Mutations in a minibinder against a Paenibacillus phospholipase C/D domain protein

The target is a phospholipase C/D domain-containing protein from Paenibacillus, possibly a single domain of it. Its site is mostly helical, with aliphatic and aromatic side chains surrounding a few polar ones.

Target sequence: MNHSKEVTHFVERESTGRRRINYWRFVEKYKERIREPFYSGYLCHLLSDDLWSEDTYFQKVRSLSAEERSEALNMSYRDFRRLNGVLIARYGLQRNPHPIPEVIMDEISAESVASLLDDLDKDFDYDETAAHEPLEFLRHDEVFHYIKASVNRCMAFLLEHVMEPKIGELRPAASPNPAADCSGCGKPSD

Starting binder, 64 residues: MRFSLILFLLLAGADSFSITKLDDDDVDEGIYINDNDEENTQTTSIVERDDKGEKYALTFYYRL

Predicted complex (target, then binder):
């Protein structure tokens, strides 16, 4: 079963006429389960997509014609391919071999979730030559800023509305990868 | 790569997660991975600062 991006992302029309992701409707609908990692993760996805759309992508395309926006989208897809190796190296990302628990939502099937995660896993088989290509539409610094801002937004939202922090001390055993300095957003493709 | 899916990937496969407030003297911002072979578990932590400069770790717990 295929659901539209508007359904899977809780998109609604604001009073201004603009379409926005209503992650509060997700939180309210799934309030009994929001602390489960899958639902908190889905919430983070919605928060991150909203941030990409409003703070980076819309700002870059708002003055473009429809034809220019279509080309910008194509360039962005090519840039995502170029960024895979860069991001994996910068953040020390690893494939996630952990099975996804069976989770039932009205808005997305378990098969669709598995497909998204399989697509993400395939990005770890990136083309090394692509990692050295210049970007066409995006900039590295705005993507790095987006990722930092997305983590900050998700962390702040979880702290305020989902869970309480523990007081403690982290004891790493593996080599750390420093957080990137970044700002900005746009609309990612799903 | 779908940047908005990274946290989803980390959380969706986790058994649990926590957010821990850290002192400034604690570890620097970054991603930390710890394996516990005896317990067959792994943790992944993302350390970041909020808008007020307070340091936090978002830690994901996995059973291998």
């Amino acid at each position: 079963m295929n659901h539209s991006k508007e359904v899977t992302h809780f998109v609604e029309r604001e009073s201004t006429g603009r379409r926005r992701i209503n992650y509060w409707r997700f939180v309210e609908k799934y309030k009994e389960r929001i602390r489960e990692p899958f639902y908190s993760g889905y919430l983070c996805h919605l928060l991150s997509d909203d941030l990409w759309s409003e703070d980076t992508y819309f700002q870059k395309v708002r003055s473009l014609s429809a034809e220019e926006r279509s080309e910008a989208l194509n360039m962005s897809y090519r840039d995502f391919r170029r960024l895979n190796g860069v991001l994996i190296a910068r953040y020390g990302l690893q494939r996630n071999p952990h099975p996804i628990p069976e989770v039932i939502m009205d808005e997305i099937s378990a098969e669709s979730v598995a497909s998204l995660l399989d697509d993400l896993d395939k990005d770890f088989d990136y083309d090394e030559t692509a990692a050295h290509e210049p970007l066409e539409f995006l900039r590295h610094d705005e993507v790095f800023h987006y990722i930092k801002a997305s983590v900050n937004r998700c962390m702040a939202f979880l702290l305020e509305h989902v869970m309480e922090p523990k007081i403690g001390e982290l004891r790493p055993a593996a080599s750390p990868n420093p957080a990137a300095d970044c700002s900005g957003c746009g609309k990612p493709s799903d | 790569m779908r940047f908005s899916l990274i946290l989803f990937l980390l959380l969706a496969g986790a058994d649990s997660f926590s957010i821990t407030k850290l002192d400034d003297d604690d570890v620097d911002e970054g991603i930390y991975i710890n394996d516990n072979d005896e317990e067959n578990t792994q943790t992944t932590s993302i350390v970041e600062r909020d808008d007020k400069g307070e340091k936090y770790a978002l830690t994901f717990y996995y059973r291998l």

The binder's N-terminal helix lies along target P37 to D49, while its four strands reach target residues including Y91, Q94, M155 and L159. All structures and binding outcomes here are computed predictions, not measurements. Each mutant is compared with the parent sequence, the best design so far.

The binder bearing I31Y is predicted to engage the target about as tightly as the parent sequence does. Isoleucine and tyrosine both rest against target Y91 from the second strand, so the ring finds no new partner. I31 stays.

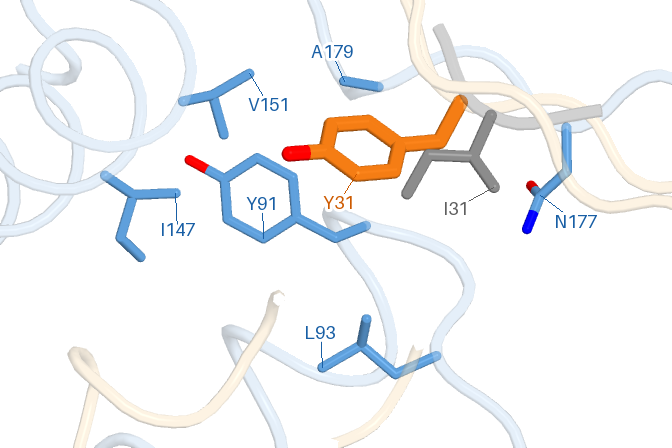
I31Y near target Y91, L93 and I147, with the old side chain gray, the new one orange and target residues blue. Dashes in these pictures mark polar contacts in a single prediction; the text counts only contacts that most of the models share.

Were the binder to take on I19T, the predicted result would be weaker binding. In the first strand, I19 touches target L158, L159 and M163 and shares a backbone hydrogen bond with K166. Threonine keeps only L159 and M163, and is probably too small and polar for this hydrophobic patch. I19 is retained.

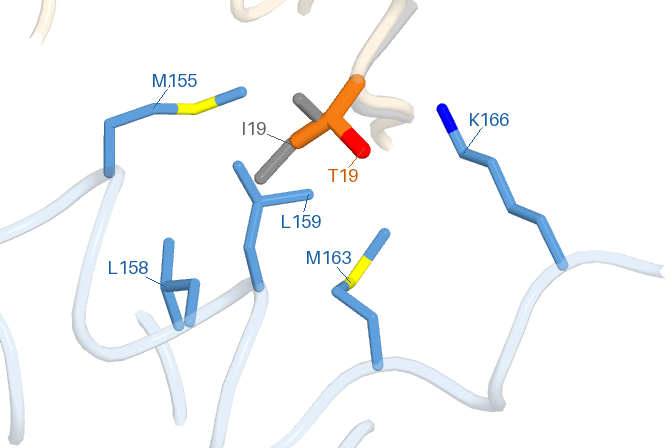
I19T with target M155, L158, L159, M163 and K166.

In the L5S mutant, modelled recognition of the target roughly equals that of the parent sequence. This helix position trades packing against target H45 for a hydrogen bond to it and contact with L120, while binder S4 loses a hydrogen bond to H45. The changes may cancel, and the mutation is not kept.

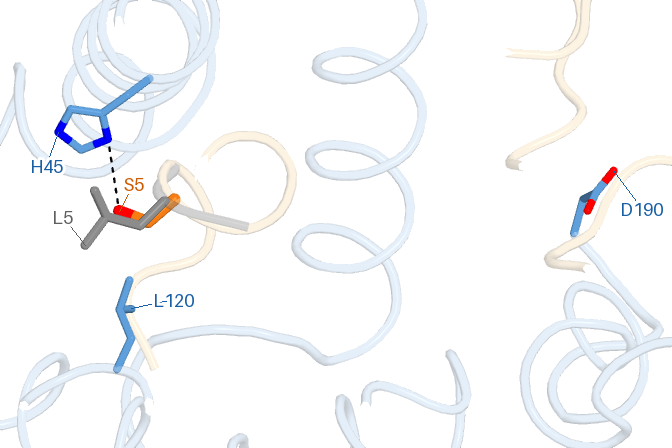
L5S with target H45 and L120.

With I31T, the binder is expected to hold the target about as tightly as the parent sequence does. Threonine only grazes target Y91 and N177, suggesting that isoleucine's fuller contact with Y91 contributes little. The parent sequence stands.

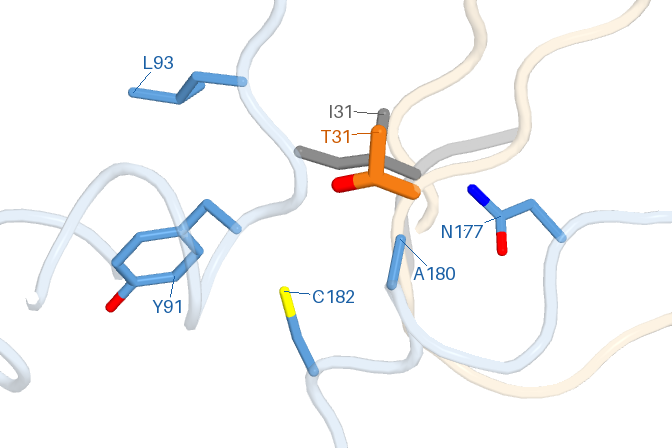
I31T with target Y91, L93 and N177.

Taking on L7F would weaken predicted binding. From the helix, both side chains meet target C44, V151 and C154, so the local contacts do not explain the loss. The ring may fit this space poorly, though binder K21 and D26 also lose contacts with the target's C-terminal stretch. L7 stays.

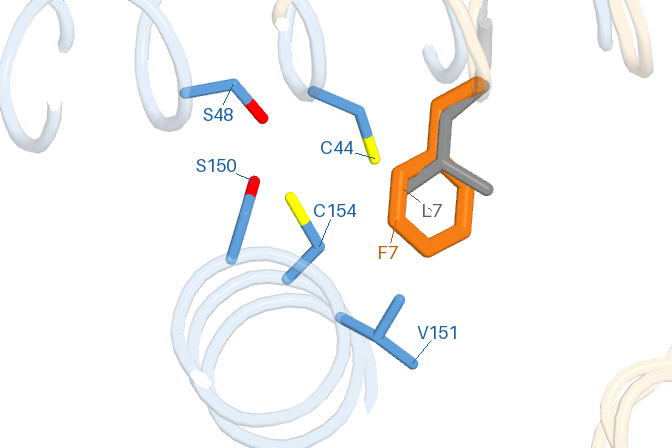
L7F with target C44, S48, V151 and C154.

In the L11F mutant, predicted recognition is greatly improved over the parent sequence. Leucine at this helix position touches target P37 and G41; phenylalanine keeps both and adds S40 and C44, while binder F3 picks up target L138. Small residues such as glycine leave a shallow surface on a helix, which a broad, flat ring probably covers better. L11F joins the parent sequence.

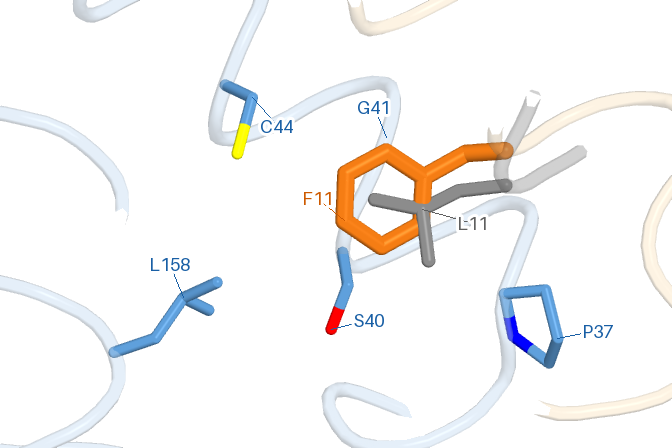
L11F with target P37, S40, G41, C44 and L158.

The binder bearing L7N is predicted to engage the target far less tightly than the parent sequence does. Asparagine forms a hydrogen bond to target S48 but gives up the packing against C44, V151 and C154. That bond probably cannot repay the cost of burying an amide among nonpolar groups. The mutation is dropped.

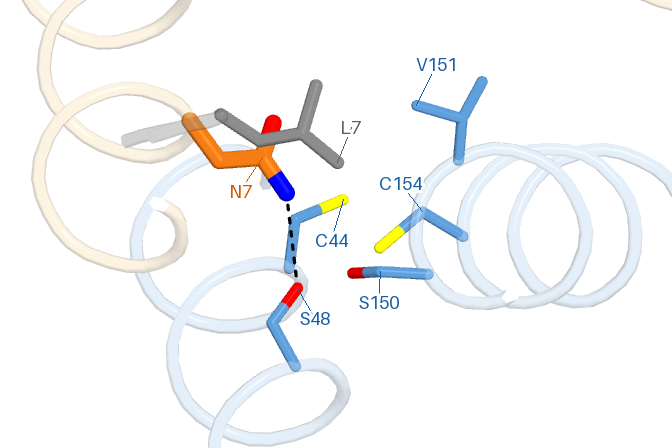
L7N with target C44, S48, V151 and C154.

Were the binder to take on D25Y, computed binding would hardly change. This loop aspartate forms a salt bridge with target R171, whereas the mutant makes a backbone hydrogen bond to it. The charge pair appears dispensable, and D25 stays.

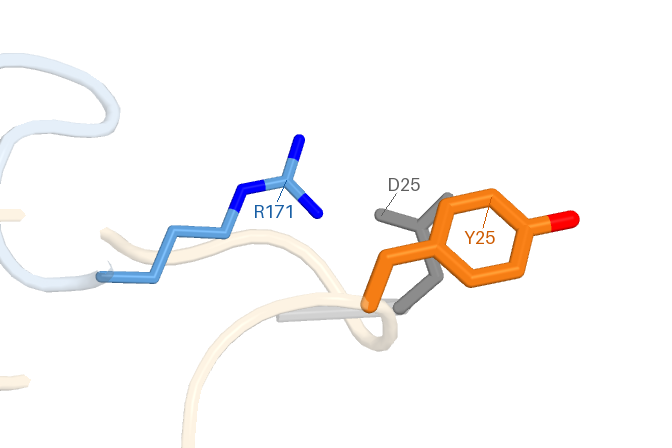
D25Y with target R171.

In the M1Y mutant, modelled recognition is poorer than in the parent sequence, where the N-terminal methionine only brushes target F80. Tyrosine settles against target W52, F80 and Y146, but binder F3 loses target W52 and L138, and binder S4 loses its backbone hydrogen bond to target H45. The ring may gain its place at its neighbours' expense. M1 is retained.

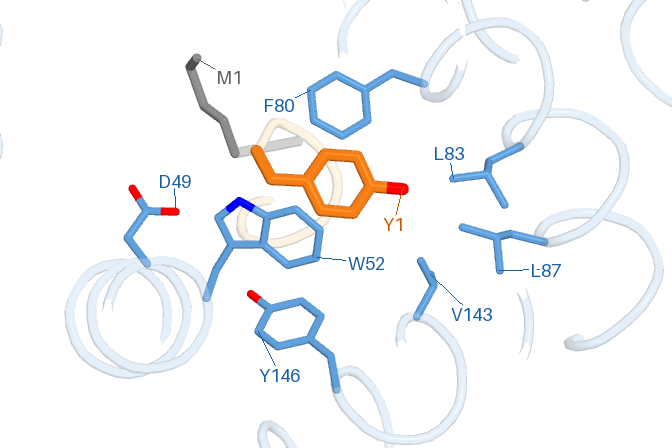
M1Y with target W52, F80 and Y146.

The binder carrying I19L is expected to bind about as tightly as the parent sequence. Leucine preserves the contacts with target L158, L159, M163 and K166 and adds P165. Taken with the threonine result, this suggests that hydrophobic bulk matters more here than exact shape. I19 stays.

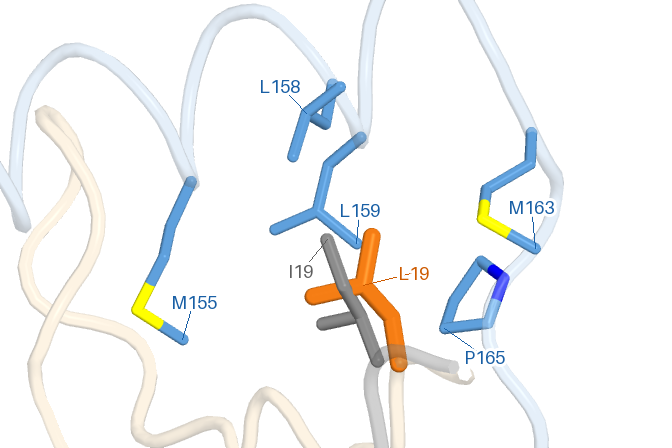
I19L with target L158, L159, M163 and P165.

Adopting S4T would leave predicted binding much the same. In the helix, serine hydrogen-bonds to target H45 and lies against S48 and D49. Threonine bonds to D49 instead and touches S48, W52 and Y146, apparently an even exchange. It is not carried forward.

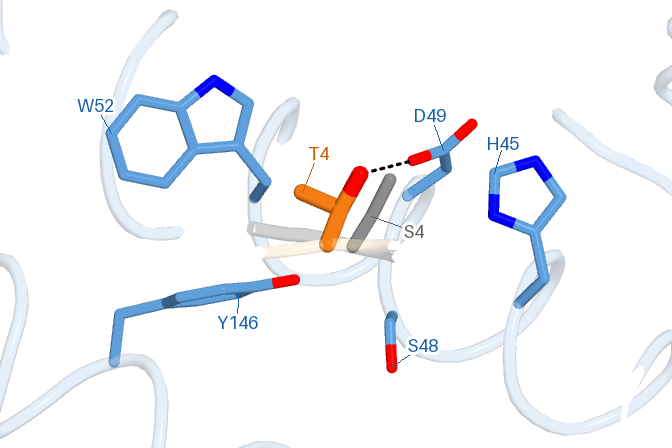
S4T with target H45, S48, D49, W52 and Y146.

In the L5K mutant, predicted recognition is improved over the parent sequence. Leucine here contacts target H45, L116 and L120, while lysine keeps only L116. The binder shifts, bringing its M1 to target L87, its R2 to F80, and its F3 from W52, F80 and L83 to I147. Lysine's own contacts do not explain the gain, which may come from the overall repositioning. L5K joins L11F in the parent sequence.

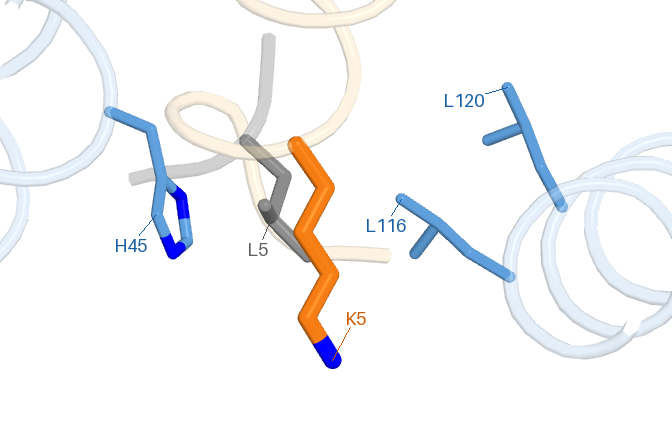
L5K with target H45, L116 and L120.

The binder bearing I33N is modelled to engage the target about as tightly as the parent sequence does. Either side chain lies against target Q94 from the second strand, so hydrophobicity seems unnecessary here. A new salt bridge between binder E48 and target K148 brings no evident benefit, and I33 stays.

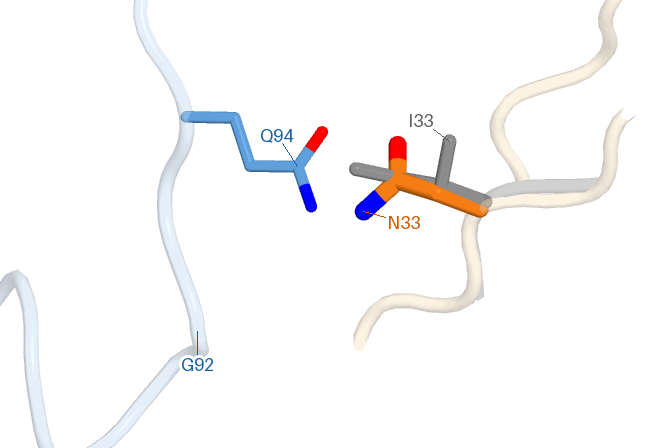
I33N with target G92 and Q94.

Were the binder to take on K5S, the result would be a drop in predicted binding. Serine leaves target L116, hydrogen-bonds to H45 and touches L120. The binder shifts again, its M1 and R2 losing target L87 and F80 and its F3 returning to W52 and F80. This appears to undo the lysine arrangement, consistent with serine earlier matching leucine. Lysine is retained.

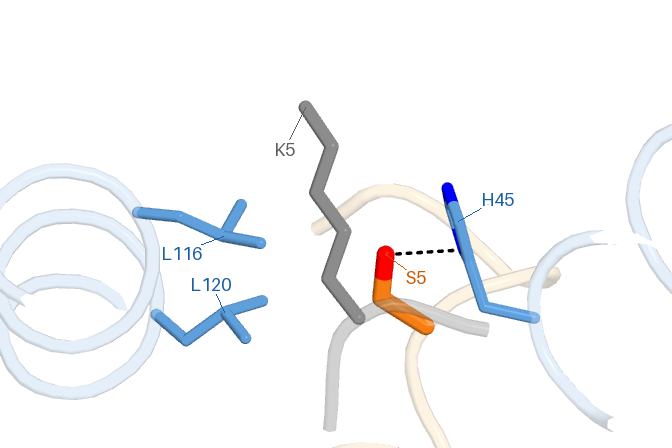
Binder K5S with target H45, L116 and L120.

In the I33F mutant, computed recognition is about equal to that of the parent sequence. The ring keeps target Q94 and adds L93, but this position seems indifferent to added bulk as well as polarity. The mutation is not kept.

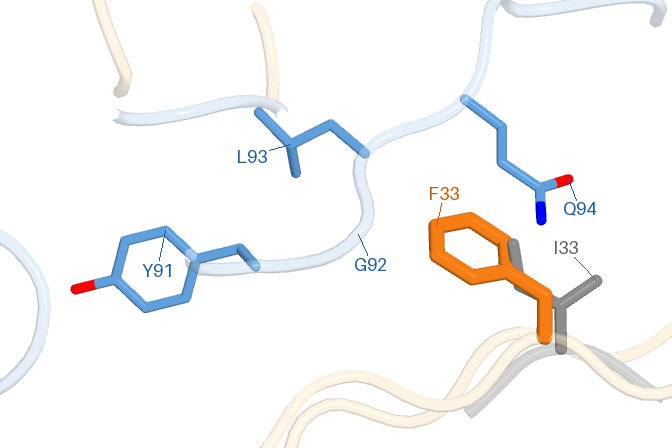
I33F with target Y91, G92, L93 and Q94.

With S4R, the binder is predicted to hold the target about as tightly as the parent sequence does. Serine's hydrogen bonds to target H45 and D49 give way to a backbone bond to H45, a salt bridge with D49 and packing against W52 and Y146. The binder moves, and its F3 leaves target I147, S150 and V151 for W52. Gains and losses may balance, and S4 stays.

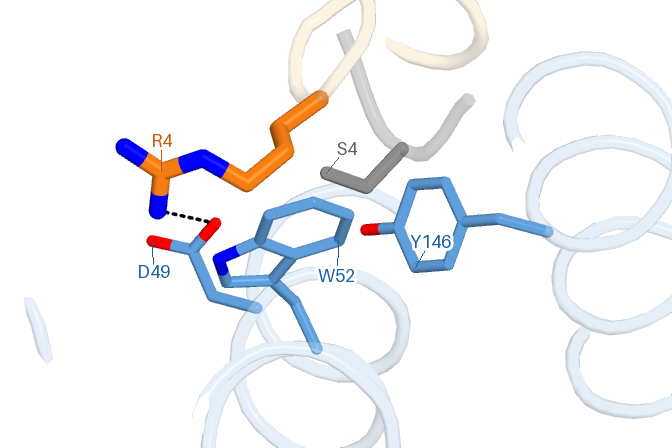
S4R with target D49, W52 and Y146, the old binder overlaid on the new pose.

Were the binder to take on K5I, predicted binding would be essentially unchanged. Isoleucine keeps target L116 and adds H45, which suggests that lysine's advantage does not depend on its charge. The parent sequence stands.

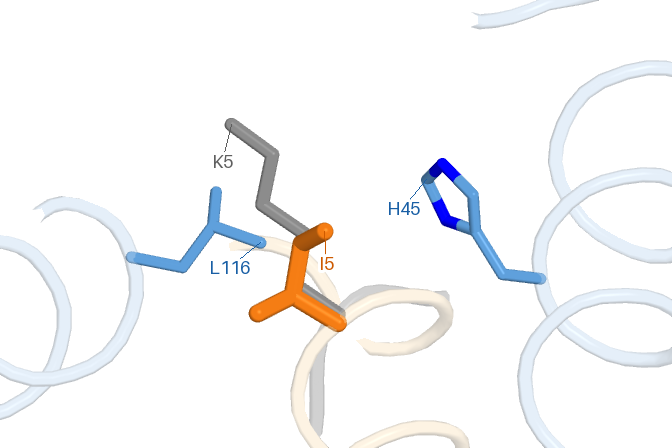
Binder K5I with target H45 and L116.

The best design carries L5K and L11F. It is predicted to bind far better than the starting binder, and its interface is modelled with confidence.

Final binder: MRFSKILFLLFAGADSFSITKLDDDDVDEGIYINDNDEENTQTTSIVERDDKGEKYALTFYYRL

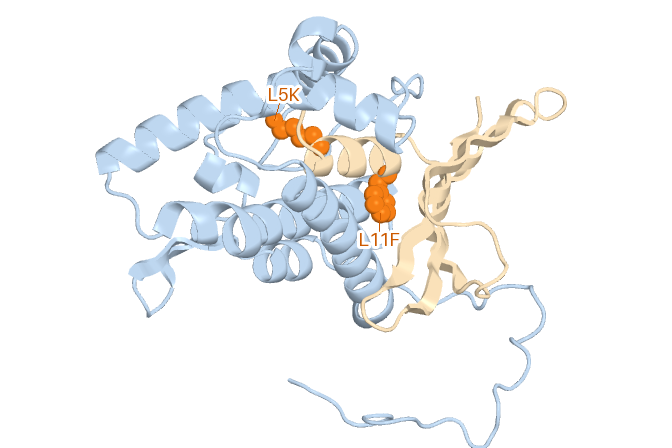
The final complex, with the target pale blue, the binder pale orange and the side chains changed by L5K and L11F as orange spheres.

The predictions favor a closely fitted hydrophobic face on the binder's helix, supported by its first strand. Binder position 11 does best with phenylalanine, which ends up against target S40, G41, C44 and L158. Position 7 favors leucine against target C44 and C154, and position 19 takes isoleucine or leucine against target L158, L159 and M163. Position 5 favors lysine or isoleucine, both of which touch target L116 without leaning on L120. Binder F8, L9 and F17 also pack into the site, though their importance is untested.

The predictions disfavor asparagine or phenylalanine at binder position 7, threonine at 19, tyrosine in place of M1, and serine or leucine at 5. Positions 4, 25, 31 and 33 tolerate the changes tried without benefit, although every residue tried at 4 can make polar contacts with target H45 or D49. Extra hydrogen bonds and salt bridges bring no clear predicted gain, and trading hydrophobic packing for a hydrogen bond at position 7 is the costliest change of all.